Designing a minibinder against a type 11 methyltransferase

A tyrosine sits among the helical residues that make up most of our site, a largely nonpolar patch with acidic neighbours. The target is methyltransferase type 11 from Gammaproteobacteria, possibly a single domain of it. Every structure and binding effect here is predicted, and none is measured.

Target sequence: MSTDIYQQRASVFFEQYESVTSEQVHAFWLAELNKRDRGVALDVGAGSGRDAKFLAEKGWQVIAVEPSDNLRQLACESATISQVDSTASYHPISWYADSLPALASVKALNQRYDLVLLSAVLMHLSPIEQYQSLTNLSELLIPGGLLVMTLRHGVFTDGRVSYPVDVDALLTLSAALNLKLLLQSQLVTDQLGRNDVRWQTIVLTKD

Starting binder: MSREELERLAREAVEEFERLEREARERGNEKRAAMLRLFRKLVESIVSEGPYEEILEQFEWLASRFGFPVFRRLAERLR

Co-folded model of the target and the binder:
């Protein structure tokens, strides 16, 4: 597999992710985030590190997980530059190569989380993998912790496989896992202008 | 095992989950009925995907995690 292909694809995805702000993407639940005491956050599928940096700048201790070596390297380099330029001190982001559903490296940390962010990840997983993932993430949360999921509804046009995300099924499973629904957004249009793509945010809290 | 045999086993499991769902609804247990509907859909999804070894592992996971006899029996028959 060509290294140039991965470098070019990583850079394209990096630029695409960085073209919208975390404030724009997460506006629906920002008030809930802002009223909570800062703790430890897990950013699963962190991509460019946009959200990980955003959380770190708000005072969270962030553990970021991204399986792509090229994306993770770009993200780590970008976060280092941003920290140097920042007028505020924040925790360095800890980066791991890991993926859902297993999260083996994350589980080995023996860490529980006040916040778990799963932004645009579930559509990459089959239905059983989505449920395995939700089960594993519920075990990583502290009581009262938040699980925030942004869901991409729509197919990929670049050959990547997407799976439908059945929100009613996820909410049914979440109730069995003692995750209560706190917030559920309406479907919103894609900020990159893709006509067949809709976004939704689901916020769950662990009892 | 053949694809046809796998599909037959899946249909048997689907029918059992449908029966259990009806029983749950008759008793007013809507949360249980919703979970049983979800499990029926999972059986259909799992058997449509992947190599046989992956299918068996996924049903073993479900049996371990949720404890429904349907999943245990299905995993045993697939071995």
């Amino acid at each position: 597999m060509s290294t140039d292909i991965y470098q070019q694809r990583a850079s394209v995805f990096f630029e695409q992710y960085e073209s919208v702000t975390s404030e724009q993407v997460h506006a629906f639940w920002l008030a809930e985030l802002n009223k909570r005491d800062r703790g430890v956050a897990l950013d699963v599928g962190a991509g460019s590190g946009r959200d990980a940096k955003f959380l770190a700048e708000k005072g969270w201790q962030v553990i970021a997980v991204e399986p792509s070596d090229n994306l993770r390297q770009l993200a780590c380099e970008s976060a280092t530059i941003s920290q140097v330029d920042s007028t505020a001190s924040y925790h360095p982001i800890s980066w791991y190569a890991d993926s859902l559903p297993a999260l083996a490296s994350v589980k080995a940390l023996n860490q529980r989380y006040d916040l778990v962010l799963l932004s645009a990840v579930l559509m990459h997983l089959s239905p059983i993998e989505q449920y395995q993932s939700l089960t594993n993430l519920s075990e990583l949360l502290i009581p009262g912790g938040l699980l925030v999921m942004t869901l991409r509804h729509g197919v990929f046009t670049d050959g990547r496989v997407s799976y439908p995300v059945d929100v009613d099924a996820l909410l049914t499973l979440s109730a069995a896992l003692n995750l209560k629904l706190l917030l559920q957004s309406q479907l919103v249009t894609d900020q990159l202008g893709r006509n067949d793509v809709r976004w939704q945010t689901i916020v769950l809290t662990k009892d | 095992m053949s694809r046809e045999e796998l599909e037959r086993l899946a249909r048997e499991a689907v029918e059992e989950f449908e029966r259990l769902e009806r029983e749950a609804r008759e008793r007013g247990n809507e949360k249980r009925a919703a979970m049983l509907r979800l499990f029926r859909k999972l059986v259909e999804s799992i058997v449509s995907e992947g190599p046989y070894e992956e299918i068996l592992e996924q049903f073993e996971w479900l049996a371990s995690r949720f404890g429904f006899p349907v999943f245990r029996r299905l995993a045993e028959r697939l071995r």

The binder has 79 residues, so any higher number belongs to the target. Initially, binder helix 2 lies across that tyrosine, Y131, while helix 3 covers I128. Each variant is built on the reference, the best design so far.

1. We begin with K31->L/E54->R, in helix 2 and a loop, where neither original residue holds a steady target contact. The variant comes out ahead in the prediction and becomes the reference. L31 rests against A175 and R54 forms a salt bridge with E129; either could account for the gain.

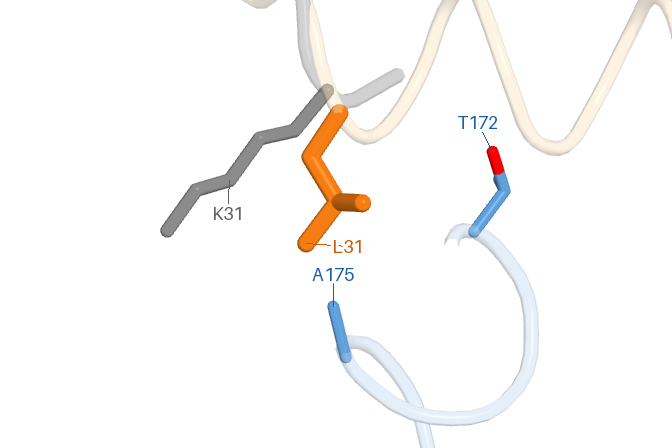
K31->L near target T172 and A175, with the old side chain gray, the new one orange and target residues blue. The close-ups each come from a single predicted structure, whose polar contacts are dashed; the text goes by what most predictions agree on, which may be fewer bonds.

2. Next is A10->G/M35->L/L38->R/Q58->D. A10 is off the interface; M35 touches T172, L173 and A176, L38 touches Y131 and A169, and Q58 meets I128. Predicted affinity increases, and we keep all four replacements. R38 pairs with D166 while lying along D168, A169 and T172, and binder F39 now reaches Y131. L35 lets go of L173, and D58 stays against I128. Arginine plausibly suits this acidic spot, though its share is not isolated.

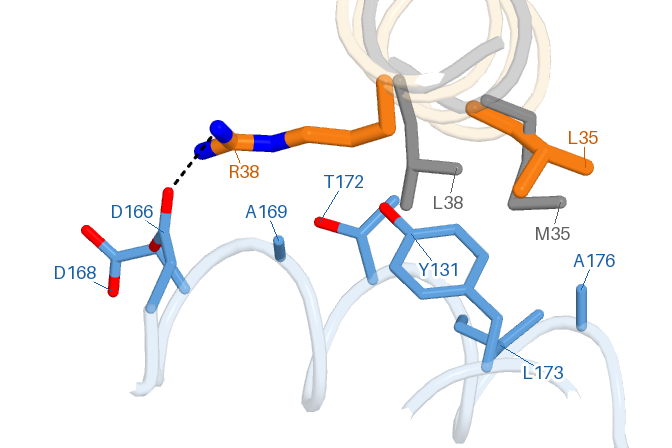
L38->R and M35->L with target Y131, D166, T172 and A176.

3. R38->L/F39->M/W61->Y alters the partners of D166 and Y131, plus the helix 3 tryptophan covering I128, Q132 and T135. The predicted effect is strongly negative. The model cannot place this binder reliably, so lost charge pairing and aromatic packing are only suspected causes.

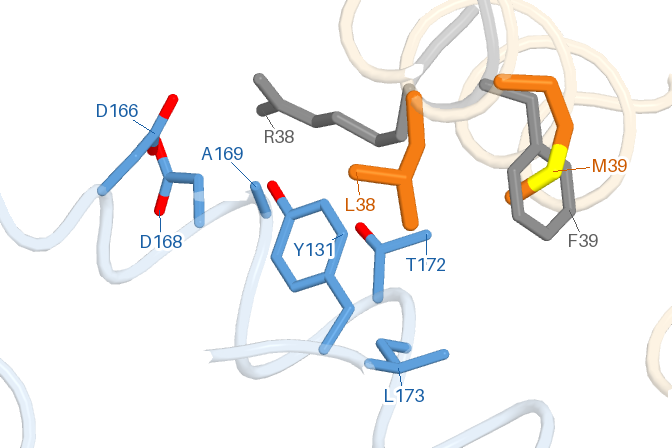
R38->L and F39->M with target Y131, D166 and L173.

4. In F17->L/R38->K/R54->E, F17 has no stable target partner, while the arginines pair with D166 and E129. The modelled interaction gets weaker. K38 bridges to both D166 and D168, and W61 gains Y131, but E54 loses its contact. Placing an acid near E129 may be the cost, although the other replacements could contribute.

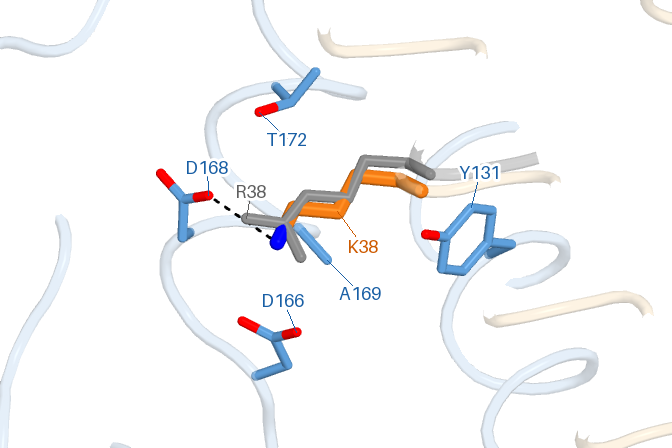
R38->K beside target D166 and D168.

5. Now take L9->A/R65->K/R73->K. Only R65, on helix 3, reaches the target, grazing T135 and E139. This variant is more likely to bind, by the model, and takes over as reference. K65 makes a salt bridge with E139, and D58 gains a hydrogen bond to Q132. Perhaps the shorter lysine positions its charge better.

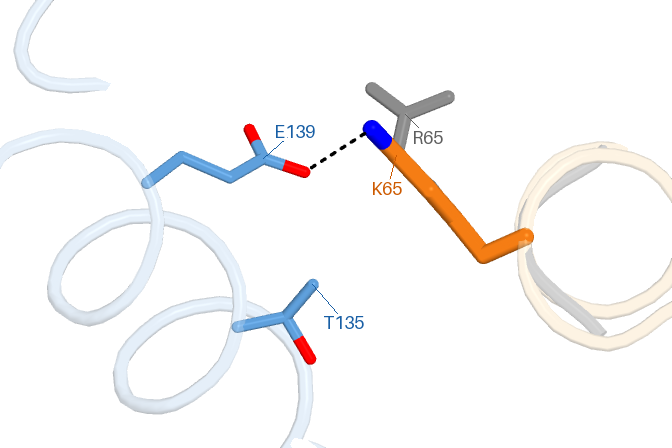
R65->K beside target T135 and E139.

6. L36->A/R37->E/S48->A changes helix 2 residues that have no lasting contact with the target. The predicted effect is positive, so all three carry forward. The new side chains make no steady contact either, and the interface leaves this gain unexplained.

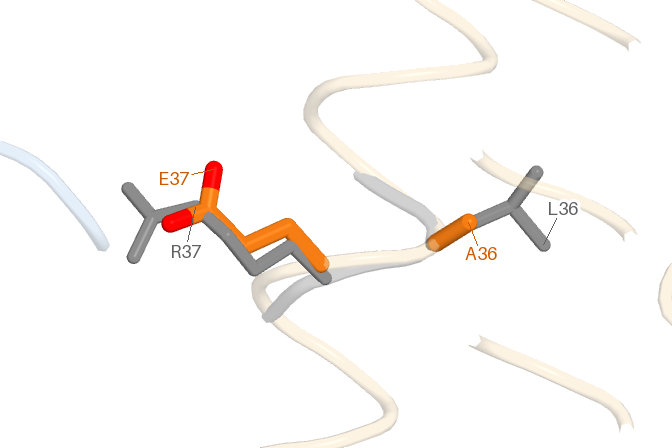
L36->A and R37->E, with no target residue near enough to draw.

7. L35->I/L42->V/D58->L/F66->N spans the interface. L35 lies on T172 and A176, L42 on P127, I128 and Y131, and loop residue F66 on L173, while D58 bonds to Q132. Predicted affinity decreases sharply. No dependable arrangement emerges; possibly the altered side chains fit the nonpolar patch poorly, and leucine cannot supply the hydrogen bond.

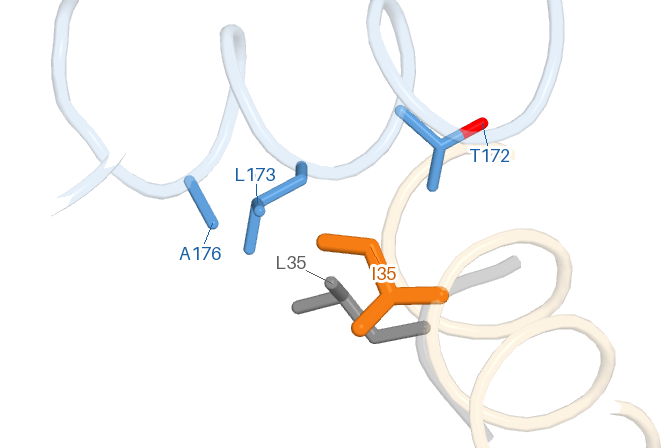
L35->I, overlaid on the earlier design's pose, with target T172, L173 and A176.

8. With F39->Y/D58->I, we change the ring against Y131 and the aspartate that meets I128 and Q132. The variant comes out far behind in the prediction, its position uncertain. Burying a new hydroxyl or losing the hydrogen bond could each be responsible.

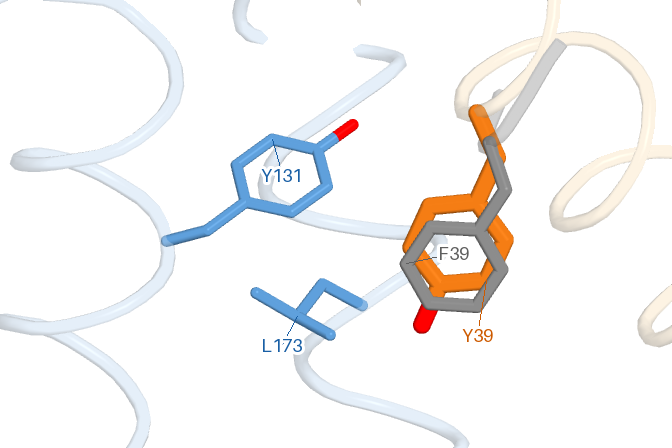
F39->Y, overlaid on the earlier design's pose, with target Y131 and L173.

9. Consider L35->I/I46->V/L62->V/K65->N. L35 contacts T172 and A176, I46 brushes I128, L62 sits against it, and K65 pairs with E139. The modelled interaction gets much weaker, and no convincing complex forms. Asparagine has no charge to offer E139, and the shorter valines may leave I128 less covered.

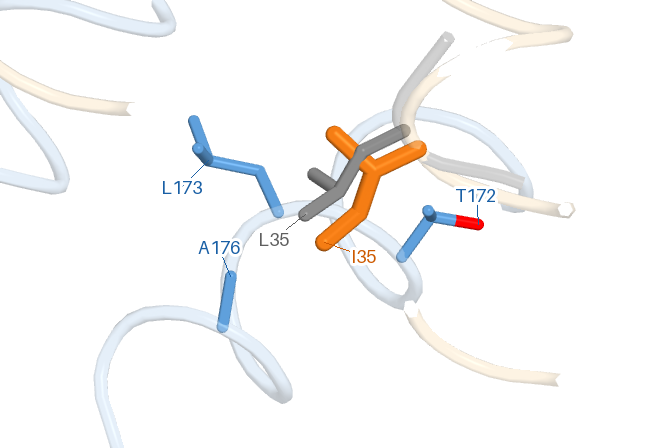
L35->I near target T172, L173 and A176.

10. W61->L/F66->L exchanges the ring over I128, Q132 and T135 and the ring on L173. By the model, this binder is far less likely to bind, and it finds no clear placement. Leucine is still hydrophobic, which suggests that size or shape matters at one or both positions.

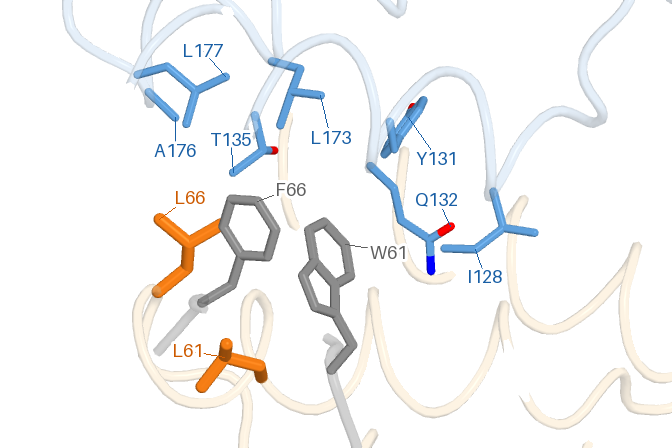
W61->L and F66->L, overlaid on the earlier design's pose, with target I128, Q132, T135 and L173.

11. In L35->F/R38->K/F39->V/F66->Q, the outgoing residues engage A176, D166, Y131 and L173 respectively, among other contacts. We see a large decrease in predicted affinity. Without a trustworthy structure, we can only guess at crowding from F35 or lost packing from the removed rings.

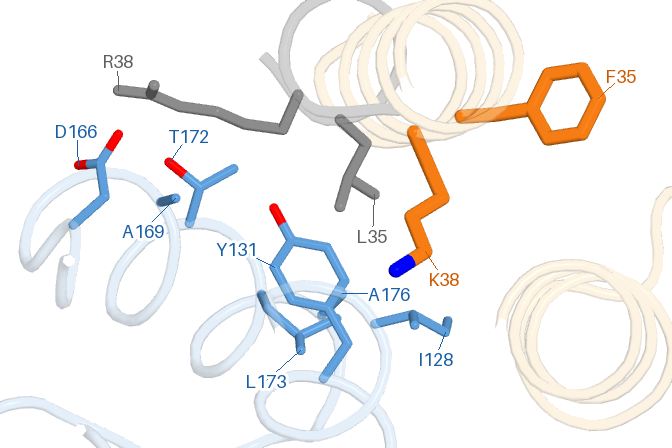
R38->K and L35->F, overlaid on the earlier design's pose, with target D166, T172 and A176.

12. A34->H/R38->Y/W61->Y replaces an alanine skimming T172, the arginine paired with D166 and the tryptophan over I128. This one falls far behind in the prediction, with its binding geometry unresolved. Tyrosine cannot reproduce the salt bridge, and histidine may crowd T172.

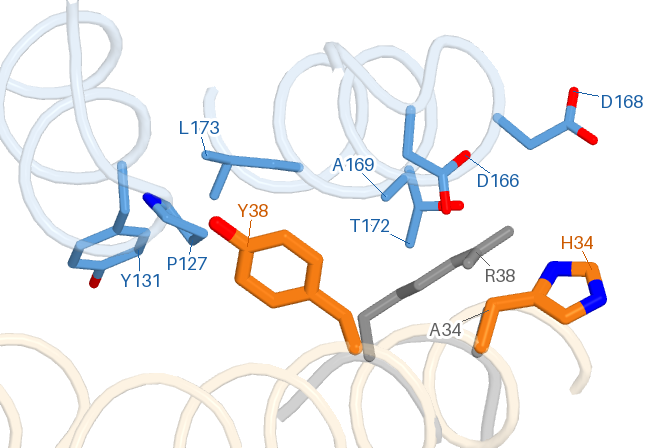
R38->Y and A34->H with target Y131, D166 and T172.

13. We turn to R38->A/R54->E/D58->Q. R38 pairs with D166 and D58 bonds to Q132, while R54 no longer has a steady partner in this reference. The predicted effect is negative. A38 reaches only A169, and Q58 keeps I128 without the hydrogen bond. Binder K41 picks up D166, A34 meets T172 and K65 meets T135, apparently without making up the loss.

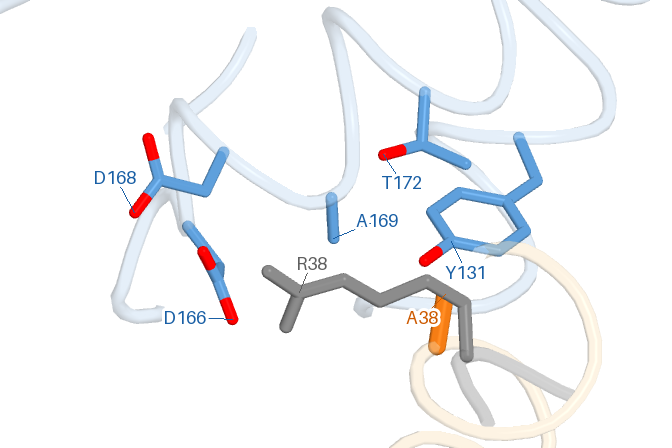
R38->A with target D166, A169 and T172.

14. R38->L/F39->M revisits the partners of D166 and Y131, leaving W61 in place. The modelled interaction gets weaker. L38 settles against Y131, A169 and L173, but the salt bridge is gone and M39 holds no steady contact. The drop is milder than in variant 3, hinting that W61->Y does harm there, although the references differ.

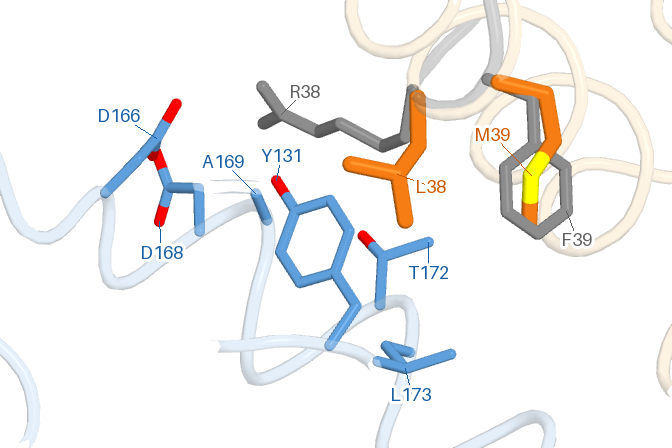
R38->L and F39->M with target Y131, D166, A169 and L173.

15. L31->V/L35->F/W61->M/F66->Y changes side chains whose partners include A175, A176, I128 and L173, respectively. Binding becomes much less likely, by the model, and the binder has no reliable orientation. The replacements remain largely nonpolar, so fit probably matters as well as hydrophobicity.

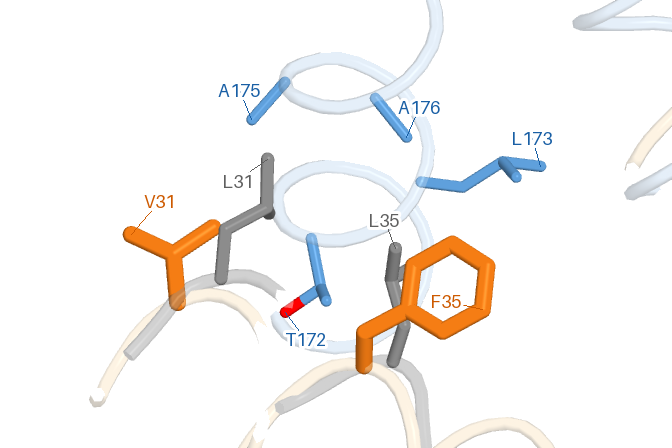
L35->F and L31->V, overlaid on the earlier design's pose, with target T172, A175 and A176.

16. In L42->Y/P51->S/K65->R, L42 starts against P127, I128 and Y131, loop residue P51 against I128, and K65 paired with E139. Predicted affinity decreases steeply. Y42 retains only I128, S51 disengages, and R65 touches T135 with no salt bridge, although L31 gains A176 and L35 gains L173. Tyrosine may be too bulky for the leucine's niche, but any of these losses could matter.

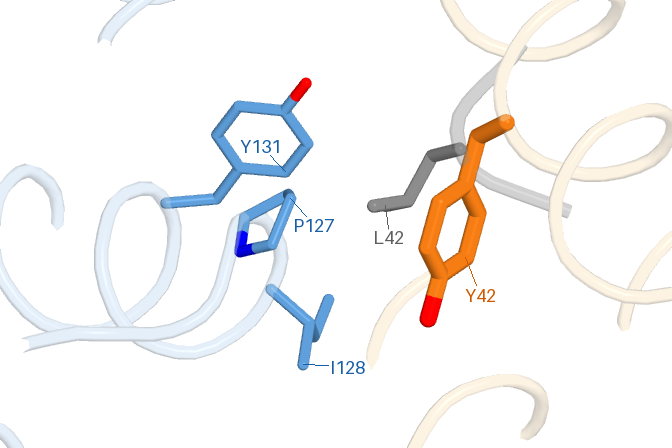
L42->Y with target P127, I128 and Y131.

The best design overall is variant 6, which comes out far ahead of the start in the prediction. It combines the replacements of variants 1, 2, 5 and 6, and its interface is modelled with confidence.

Final binder: MSREELERAGREAVEEFERLEREARERGNELRAALAERFRKLVESIVAEGPYERILEDFEWLASKFGFPVFRKLAERLR

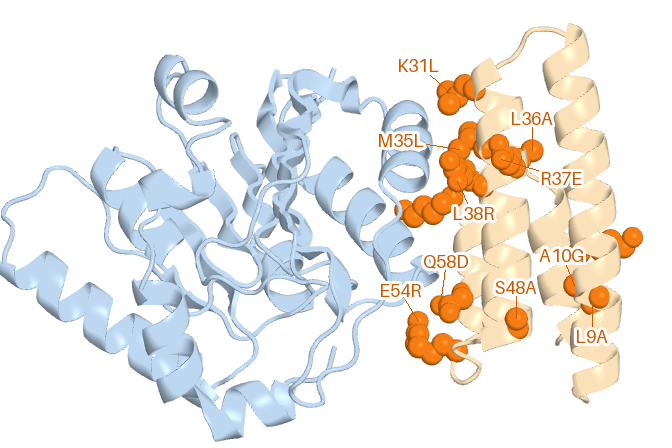
The final complex, with the target pale blue, the binder pale orange and side chains that differ from the start as orange spheres.

So what does this target want? The predictions favor a closely fitted nonpolar centre. On binder helix 2, that means leucines at 31 for A175, at 35 for T172 and A176, and at 42 for P127, I128 and Y131, with F39 also against Y131. Binder P51, L62 and the broad ring of W61 gather around I128, and F66 covers L173.

Around that centre, they favor polar partners: arginine at 38 for D166, lysine at 65 for E139, and aspartate at 58 for Q132. Because the replacements come in groups, each individual preference is an inference. By the model, the things to avoid are combinations that remove those polar pairings, swap out the aromatics at 39, 61 and 66, or put beta-branched or bulky aromatic residues at 35 and 42.